# Side-chain swaps in a nanobody against an AIG2-like protein

The target is a gamma-glutamylcyclotransferase AIG2-like domain-containing protein from Flavobacteriaceae, possibly just one domain of it.

Target sequence: MPTASNYLFVYGTLMQDFKNEMSQFLASHSQFIAHGYFTGKLYEVDGFPGAIPSDDEHEKVYGSVFKLHDINKVFEVLDAYEGIDKTSSEPDLYNRVLVDVSLDNKESLSCWVYIYNFPVDTLKRIPSGNYKSSI

Starting nanobody: QVQLVESGGGMVQPGGSLRLSCAASGFTFSLHAMSWVRRAPGKGPEWVSVINYKSTWISYADSVEGRFTISRDNAKNTLYLQMNSLKPEDTALYYCARGEPPNGIEGLSYWGQGTQVTVSS

Folding the sequences together gives this model.
Amino acid sequence: MPTASNYLFVYGTLMQDFKNEMSQFLASHSQFIAHGYFTGKLYEVDGFPGAIPSDDEHEKVYGSVFKLHDINKVFEVLDAYEGIDKTSSEPDLYNRVLVDVSLDNKESLSCWVYIYNFPVDTLKRIPSGNYKSSI
Amino acid sequence: QVQLVESGGGMVQPGGSLRLSCAASGFTFSLHAMSWVRRAPGKGPEWVSVINYKSTWISYADSVEGRFTISRDNAKNTLYLQMNSLKPEDTALYYCARGEPPNGIEGLSYWGQGTQVTVSS
């Protein structure tokens, strides 16, 4: 599996809940590249979204791609922010994985994304793949 | 329905300490970031601190960093704020709030009633 990319794909409320401090951190360490989607399903968790990969090409999760500068520092901060903790025996709410993102210009780009790690069978599906438009 | 109940406020001399608690109910506390917000007399709300659901990311306002410590106990559905080296400027009504700092965050339904902290000689 690929182990490197300088790109982050952000979807729905995961990045919609950025506060001034996190938005400023990302702005100083990234550049917006494009809008796009990956093949996946989007769910409402409890006031925030969770996405999982899908094998069905018709299922899409929409978001934005950022090119990260100083990727090791940025992911140290973002992984802590998302609660990824290798020292804990408790499961993390999200895992950071690489997916292929289809950009608005039709190009494909390998991007990091925070994928929801708990069961989705009882969650409300958001078929649009866009958290804001699901309301 | 979401309920947040703050406690632990009181009167204290400058340099003193207080520990605030917030009892949460009506939602899955362990999935949510939590914040402390304060309102000083005659002023608007000021964000104080935030902690993510797993305590792996914590942030403070510059005015309290190094003096205040946010923490949580997900087994007890409780949020805490340890306040040390208190100053008269820390006098305020302190609120527990669900979520991160209030850019786009709304509603008294996600805020408690507040607990008063008064720092004076």

The site combines target helix residues, including E21, M22 and A80 to E82, with loop residues such as D46, F48, G83, D92 and L93. Numbering runs sequentially along each chain, not by an antibody scheme.

All structures and binding effects here are computed, not measured. Each candidate makes swaps in the working design, the best binder so far, and is compared with it.

## 1. A33F

Would the A33F variant be a stronger or a weaker binder?

Result: Far stronger, by prediction. In CDR1, binder A33 has no consistent contact, whereas F33 rests against target Y81. The ring plausibly fills space that a methyl group cannot. Binder Y53 and E100 also gain contact with target E82 and N20, respectively. A33F joins the working design.

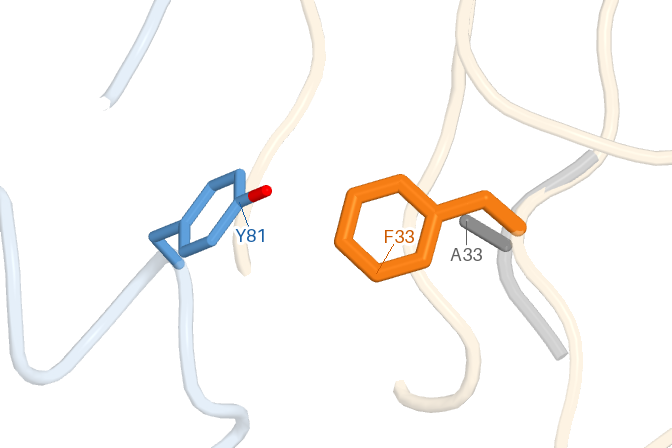
A33F beside target Y81, with the old side chain gray, the new one orange and target residues blue. Throughout, dashed lines are the polar contacts of just the one model drawn; some don't hold up in repeat predictions, and the text doesn't count them.

## 2. Y53K+S59T

Would you expect Y53K+S59T to loosen the binder's hold?

Result: Yes, the predicted hold loosens greatly. In CDR2, binder Y53 hydrogen-bonds to the target E82 backbone and lies against E82, G83 and L93, while binder S59 hydrogen-bonds to target E21. The candidate cannot be placed reliably, and neither swap can be blamed alone. Both are dropped.

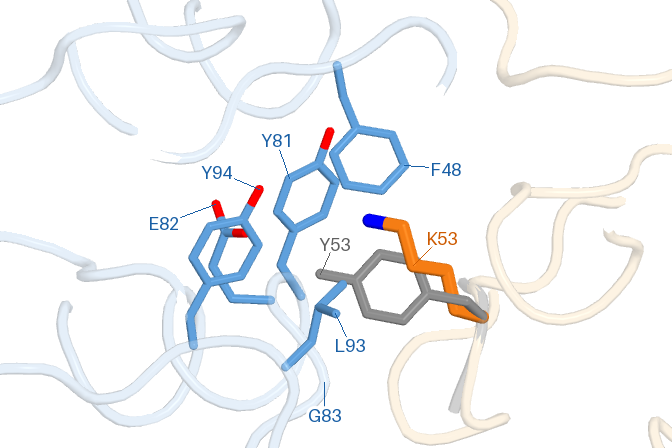
Y53K with target E82, G83 and L93.

## 3. N52K

Judge the N52K variant: does binding drop?

Result: Yes, computed binding drops sharply. Binder N52, in CDR2, hydrogen-bonds to the backbone of target A80 and Y81. Lysine yields no trustworthy arrangement, perhaps because a long, charged chain cannot replace a compact amide so near the backbone. N52 stays.

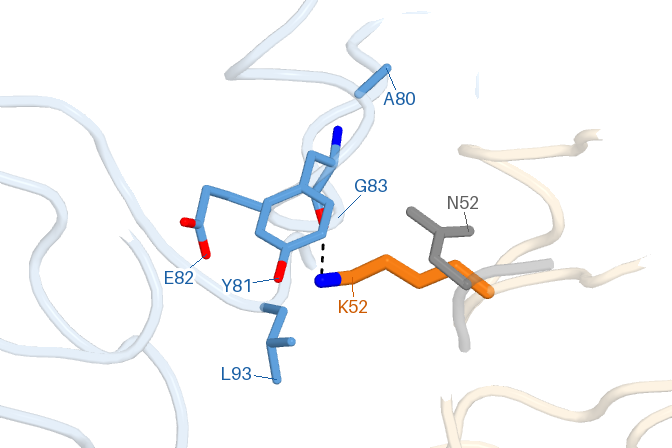
N52K with target A80, Y81 and E82.

## 4. K54Q+W57H

Is binding impaired by K54Q+W57H?

Result: Yes, predicted binding is severely impaired. In CDR2, binder K54 forms a salt bridge with target D92 and touches G83, while binder W57 spans target E21, M22, A80 and Y81. The candidate's placement is uncertain. Lost charge, a smaller ring or both could be responsible, and neither swap is kept.

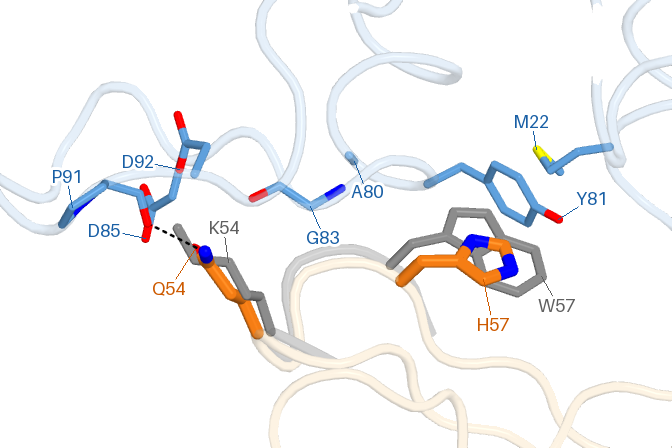
K54Q+W57H with target M22, Y81, G83 and D92.

## 5. S59N

Does the S59N variant lose or gain affinity relative to the working design?

Result: It loses predicted affinity. Both serine and asparagine at this CDR2 position hydrogen-bond to target E21, but binder E100 loses contact with target N20. Accommodating the larger amide may shift the neighboring interface. S59 remains.

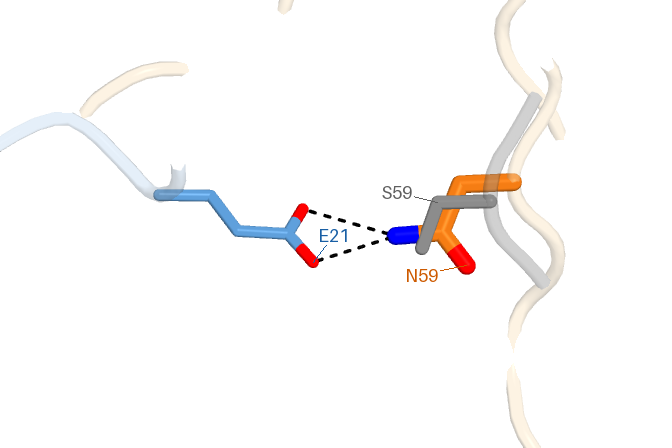
S59N beside target E21.

## 6. N52D

Does N52D reduce the binder's affinity?

Result: Yes, modelled affinity falls steeply. No dependable complex emerges. Aspartate matches asparagine in size but is negative and lacks its hydrogen-bond donor. Taken with N52K, this suggests that the backbone of target A80 and Y81 prefers a neutral amide partner. N52 is retained.

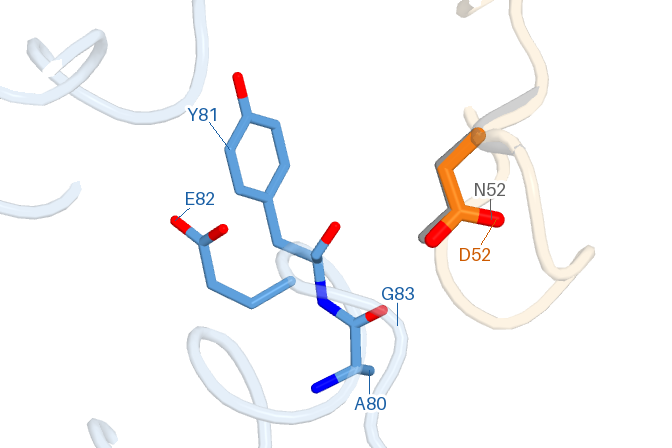
N52D, laid onto the earlier design's pose, with target A80, Y81, E82 and G83.

## 7. K54Y

Would K54Y make a stronger or a weaker candidate?

Result: A much weaker one, by prediction. Binder Y54 still touches target G83, but the salt bridge to D92 disappears. Positive charge appears important here, which also fits the K54Q+W57H outcome. The working design keeps K54.

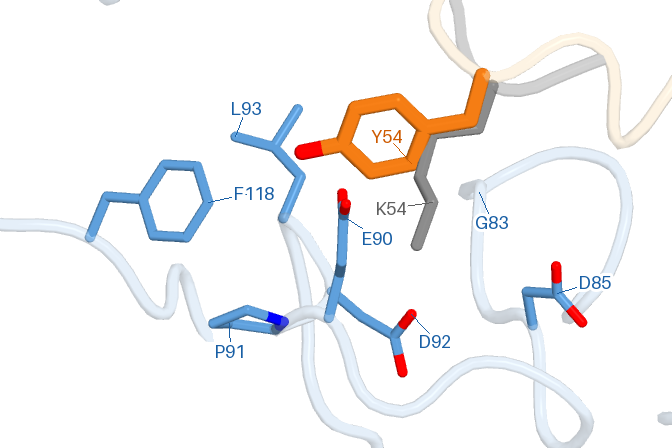
K54Y with target G83, E90 and D92.

## 8. W57Y

Would you expect W57Y to loosen the hold on the target?

Result: Yes, the computed hold loosens. Binder Y57 stays against target M22 and Y81 and hydrogen-bonds to E21, but gives up tryptophan's packing against E21 and A80. The new bond apparently cannot compensate for the smaller ring surface. W57 stays.

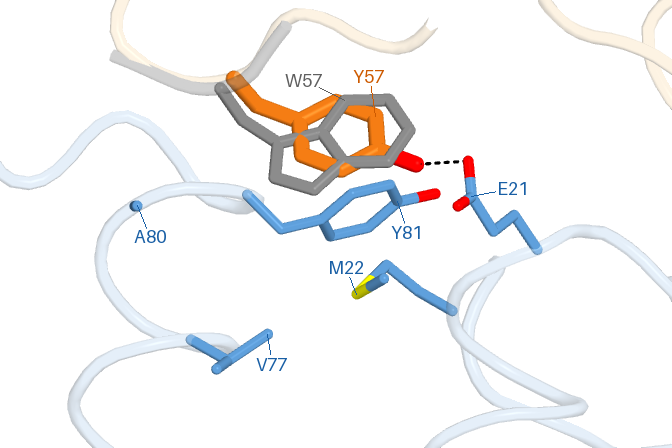
W57Y with target E21, M22, A80 and Y81.

## 9. L31H

Judge the L31H variant: does binding to the target drop?

Result: No, predicted binding climbs. In CDR1, binder L31 touches target F48 and L93, whereas H31 touches L93 and F118. Binder H32 now meets target F48, and binder R98 gains a salt bridge to target D46. The flat, polar ring may let these neighbors settle more favorably. L31H is carried forward.

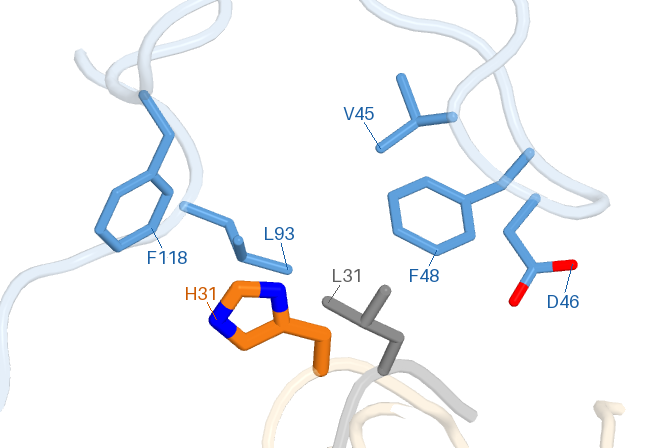
L31H with target D46, F48, L93 and F118.

## 10. F33I

Is binding impaired by F33I?

Result: Yes, modelled binding is heavily impaired. Binder F33 sits against target Y81, which I33 only grazes. Hydrophobicity alone seems insufficient, since isoleucine, like alanine, lacks the ring's reach and flat face. F33 remains.

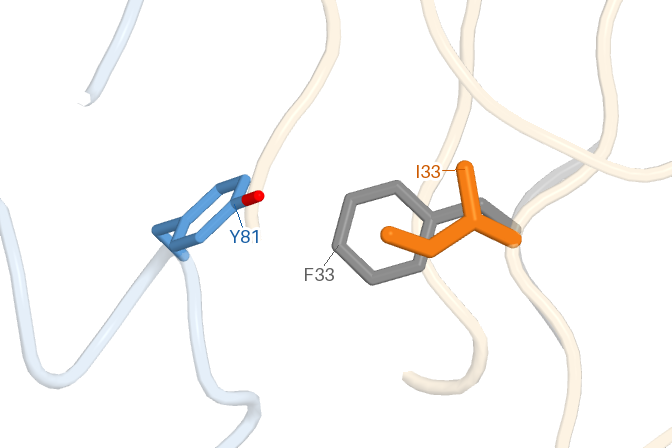
F33I beside target Y81.

## 11. W57K

Does the W57K variant lose or gain affinity?

Result: It loses a great deal of predicted affinity. Binder W57 covers target E21, M22 and Y81, while the lysine candidate finds no reliable position. Although lysine could in principle pair with target E21, this patch seems to prefer a broad ring. W57 is kept.

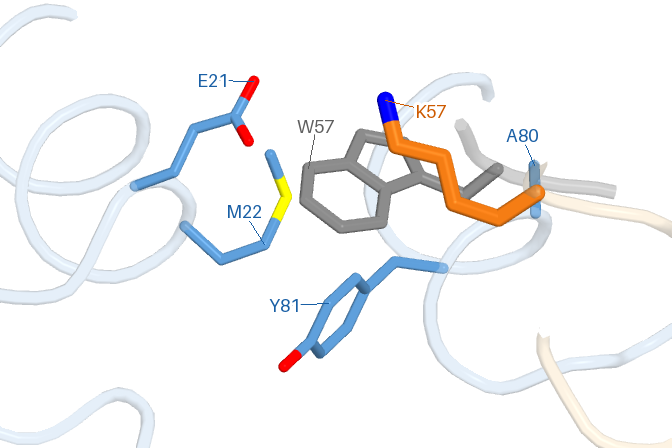
W57K with target E21, M22, A80 and Y81.

## 12. Y53Q+P102G

Does Y53Q+P102G reduce affinity for the target?

Result: No, computed affinity increases. Binder Q53 keeps the hydrogen bond to the target E82 backbone, but loses tyrosine's bond to the L93 backbone and its packing against E82, G83 and L93. In CDR3, binder residue 102 only skims target F18, K19 and N20, before and after. These contacts do not explain the gain, and neither swap can be credited alone. Both enter the working design.

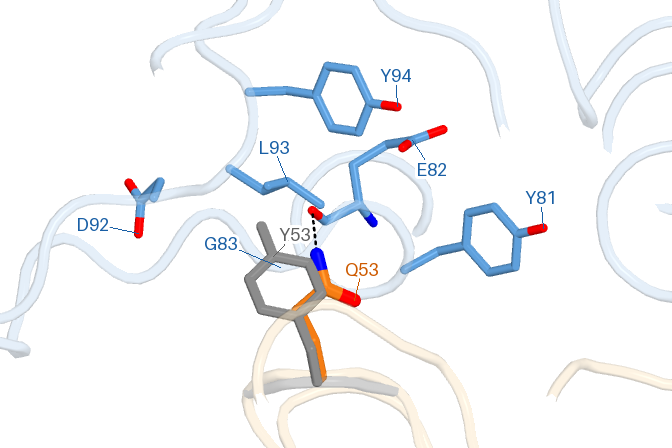
Y53Q with target E82, G83 and L93.

## 13. N103Y

Would the N103Y variant bind more strongly or more weakly?

Result: Neither; predicted binding is about the same. In CDR3, binder N103 shares a backbone-to-backbone hydrogen bond with target K19, while Y103 leans against that residue instead. Binder K54 also gains a hydrogen bond to the target P91 backbone. The changes may roughly cancel, and N103 stays.

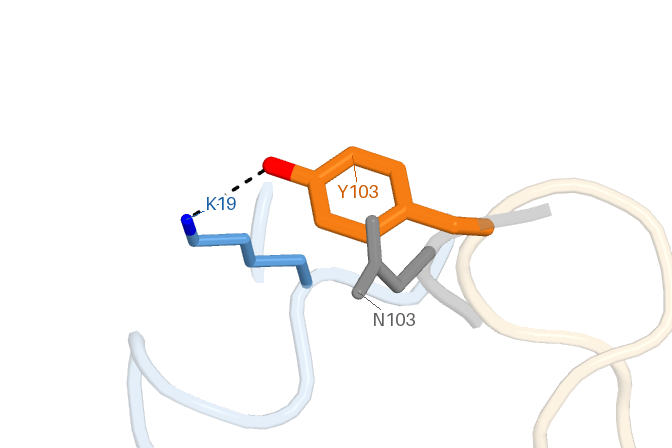
N103Y beside target K19.

## 14. H32K+F33Y

Would you expect H32K+F33Y to loosen the binder's hold?

Result: Yes, the modelled hold loosens greatly. In CDR1, binder K32 trades histidine's packing against target D46 and F48 for a salt bridge to D46. Binder Y33 hydrogen-bonds to the target Y81 backbone and rests against F48 and L93 instead of Y81.

Elsewhere, target L93 meets binder Q53 rather than H31, and binder W57 leaves target E21. Binder K54 leaves target G83, touching S88 and bonding to the P91 backbone. The new contacts may not repay the disturbed packing, though the two swaps' effects cannot be separated. Both are dropped.

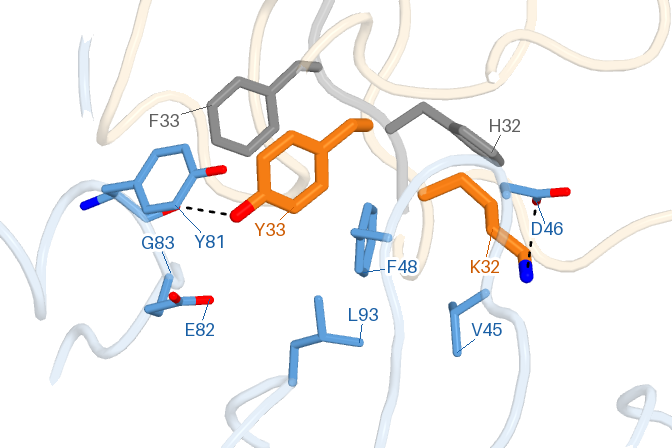
H32K+F33Y with target D46, F48, Y81 and L93.

## 15. F27A

Judge the F27A variant: does binding drop?

Result: Yes, predicted binding drops. Binder F27, in CDR1, only brushes target D46, and A27 makes no lasting contact. So faint a contact hardly explains the loss; phenylalanine may instead support the loop from within. F27 is retained.

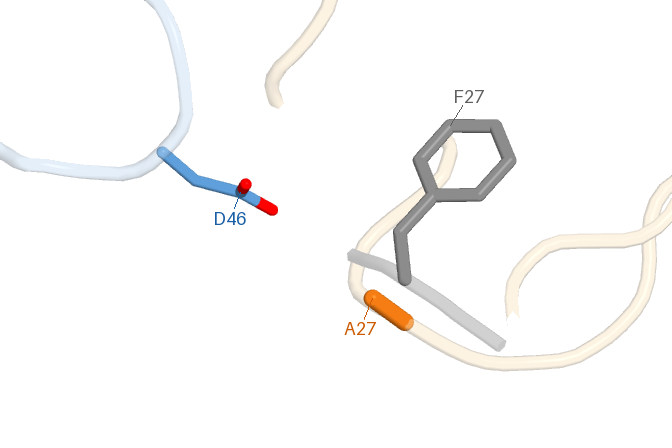
F27A beside target D46.

## The resulting design

The best design overall carries L31H+A33F+Y53Q+P102G. It is predicted to bind far better than the start, with a confidently modelled interface.

Final sequence: QVQLVESGGGMVQPGGSLRLSCAASGFTFSHHFMSWVRRAPGKGPEWVSVINQKSTWISYADSVEGRFTISRDNAKNTLYLQMNSLKPEDTALYYCARGEPGNGIEGLSYWGQGTQVTVSS

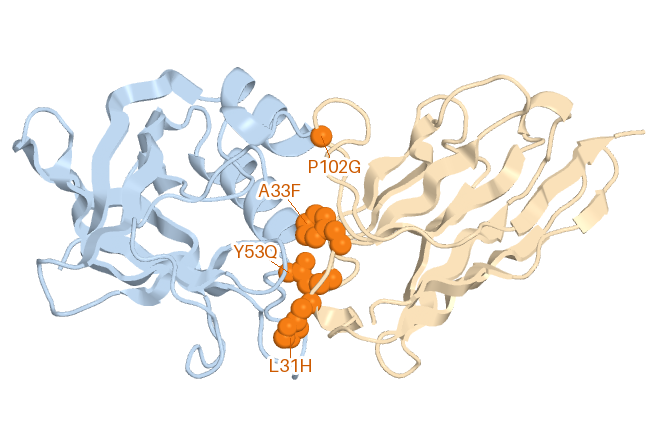
The whole final complex, with the target pale blue, the binder pale orange and side chains that differ from the start as orange spheres.

## What this target wants from a binder

The predictions favor broad rings around target Y81: phenylalanine at binder position 33 and tryptophan at 57. They also favor histidine over leucine at binder position 31, near target L93 and F118, with binder H32 and R98 engaging target D46.

In CDR2, they favor a neutral amide at 52 facing the target backbone, a positive charge at 54 facing target D92, and a small serine at 59 facing target E21. Binder Q53 and G102 are supported only as a pair. Binder T56 and E100 make contacts but are untested, while position 103 tolerates tyrosine.

The predictions argue against charge at binder position 52, loss of charge at 54, smaller side chains at 33 or 57, trimming F27 to alanine, and the pairs Y53K+S59T and H32K+F33Y.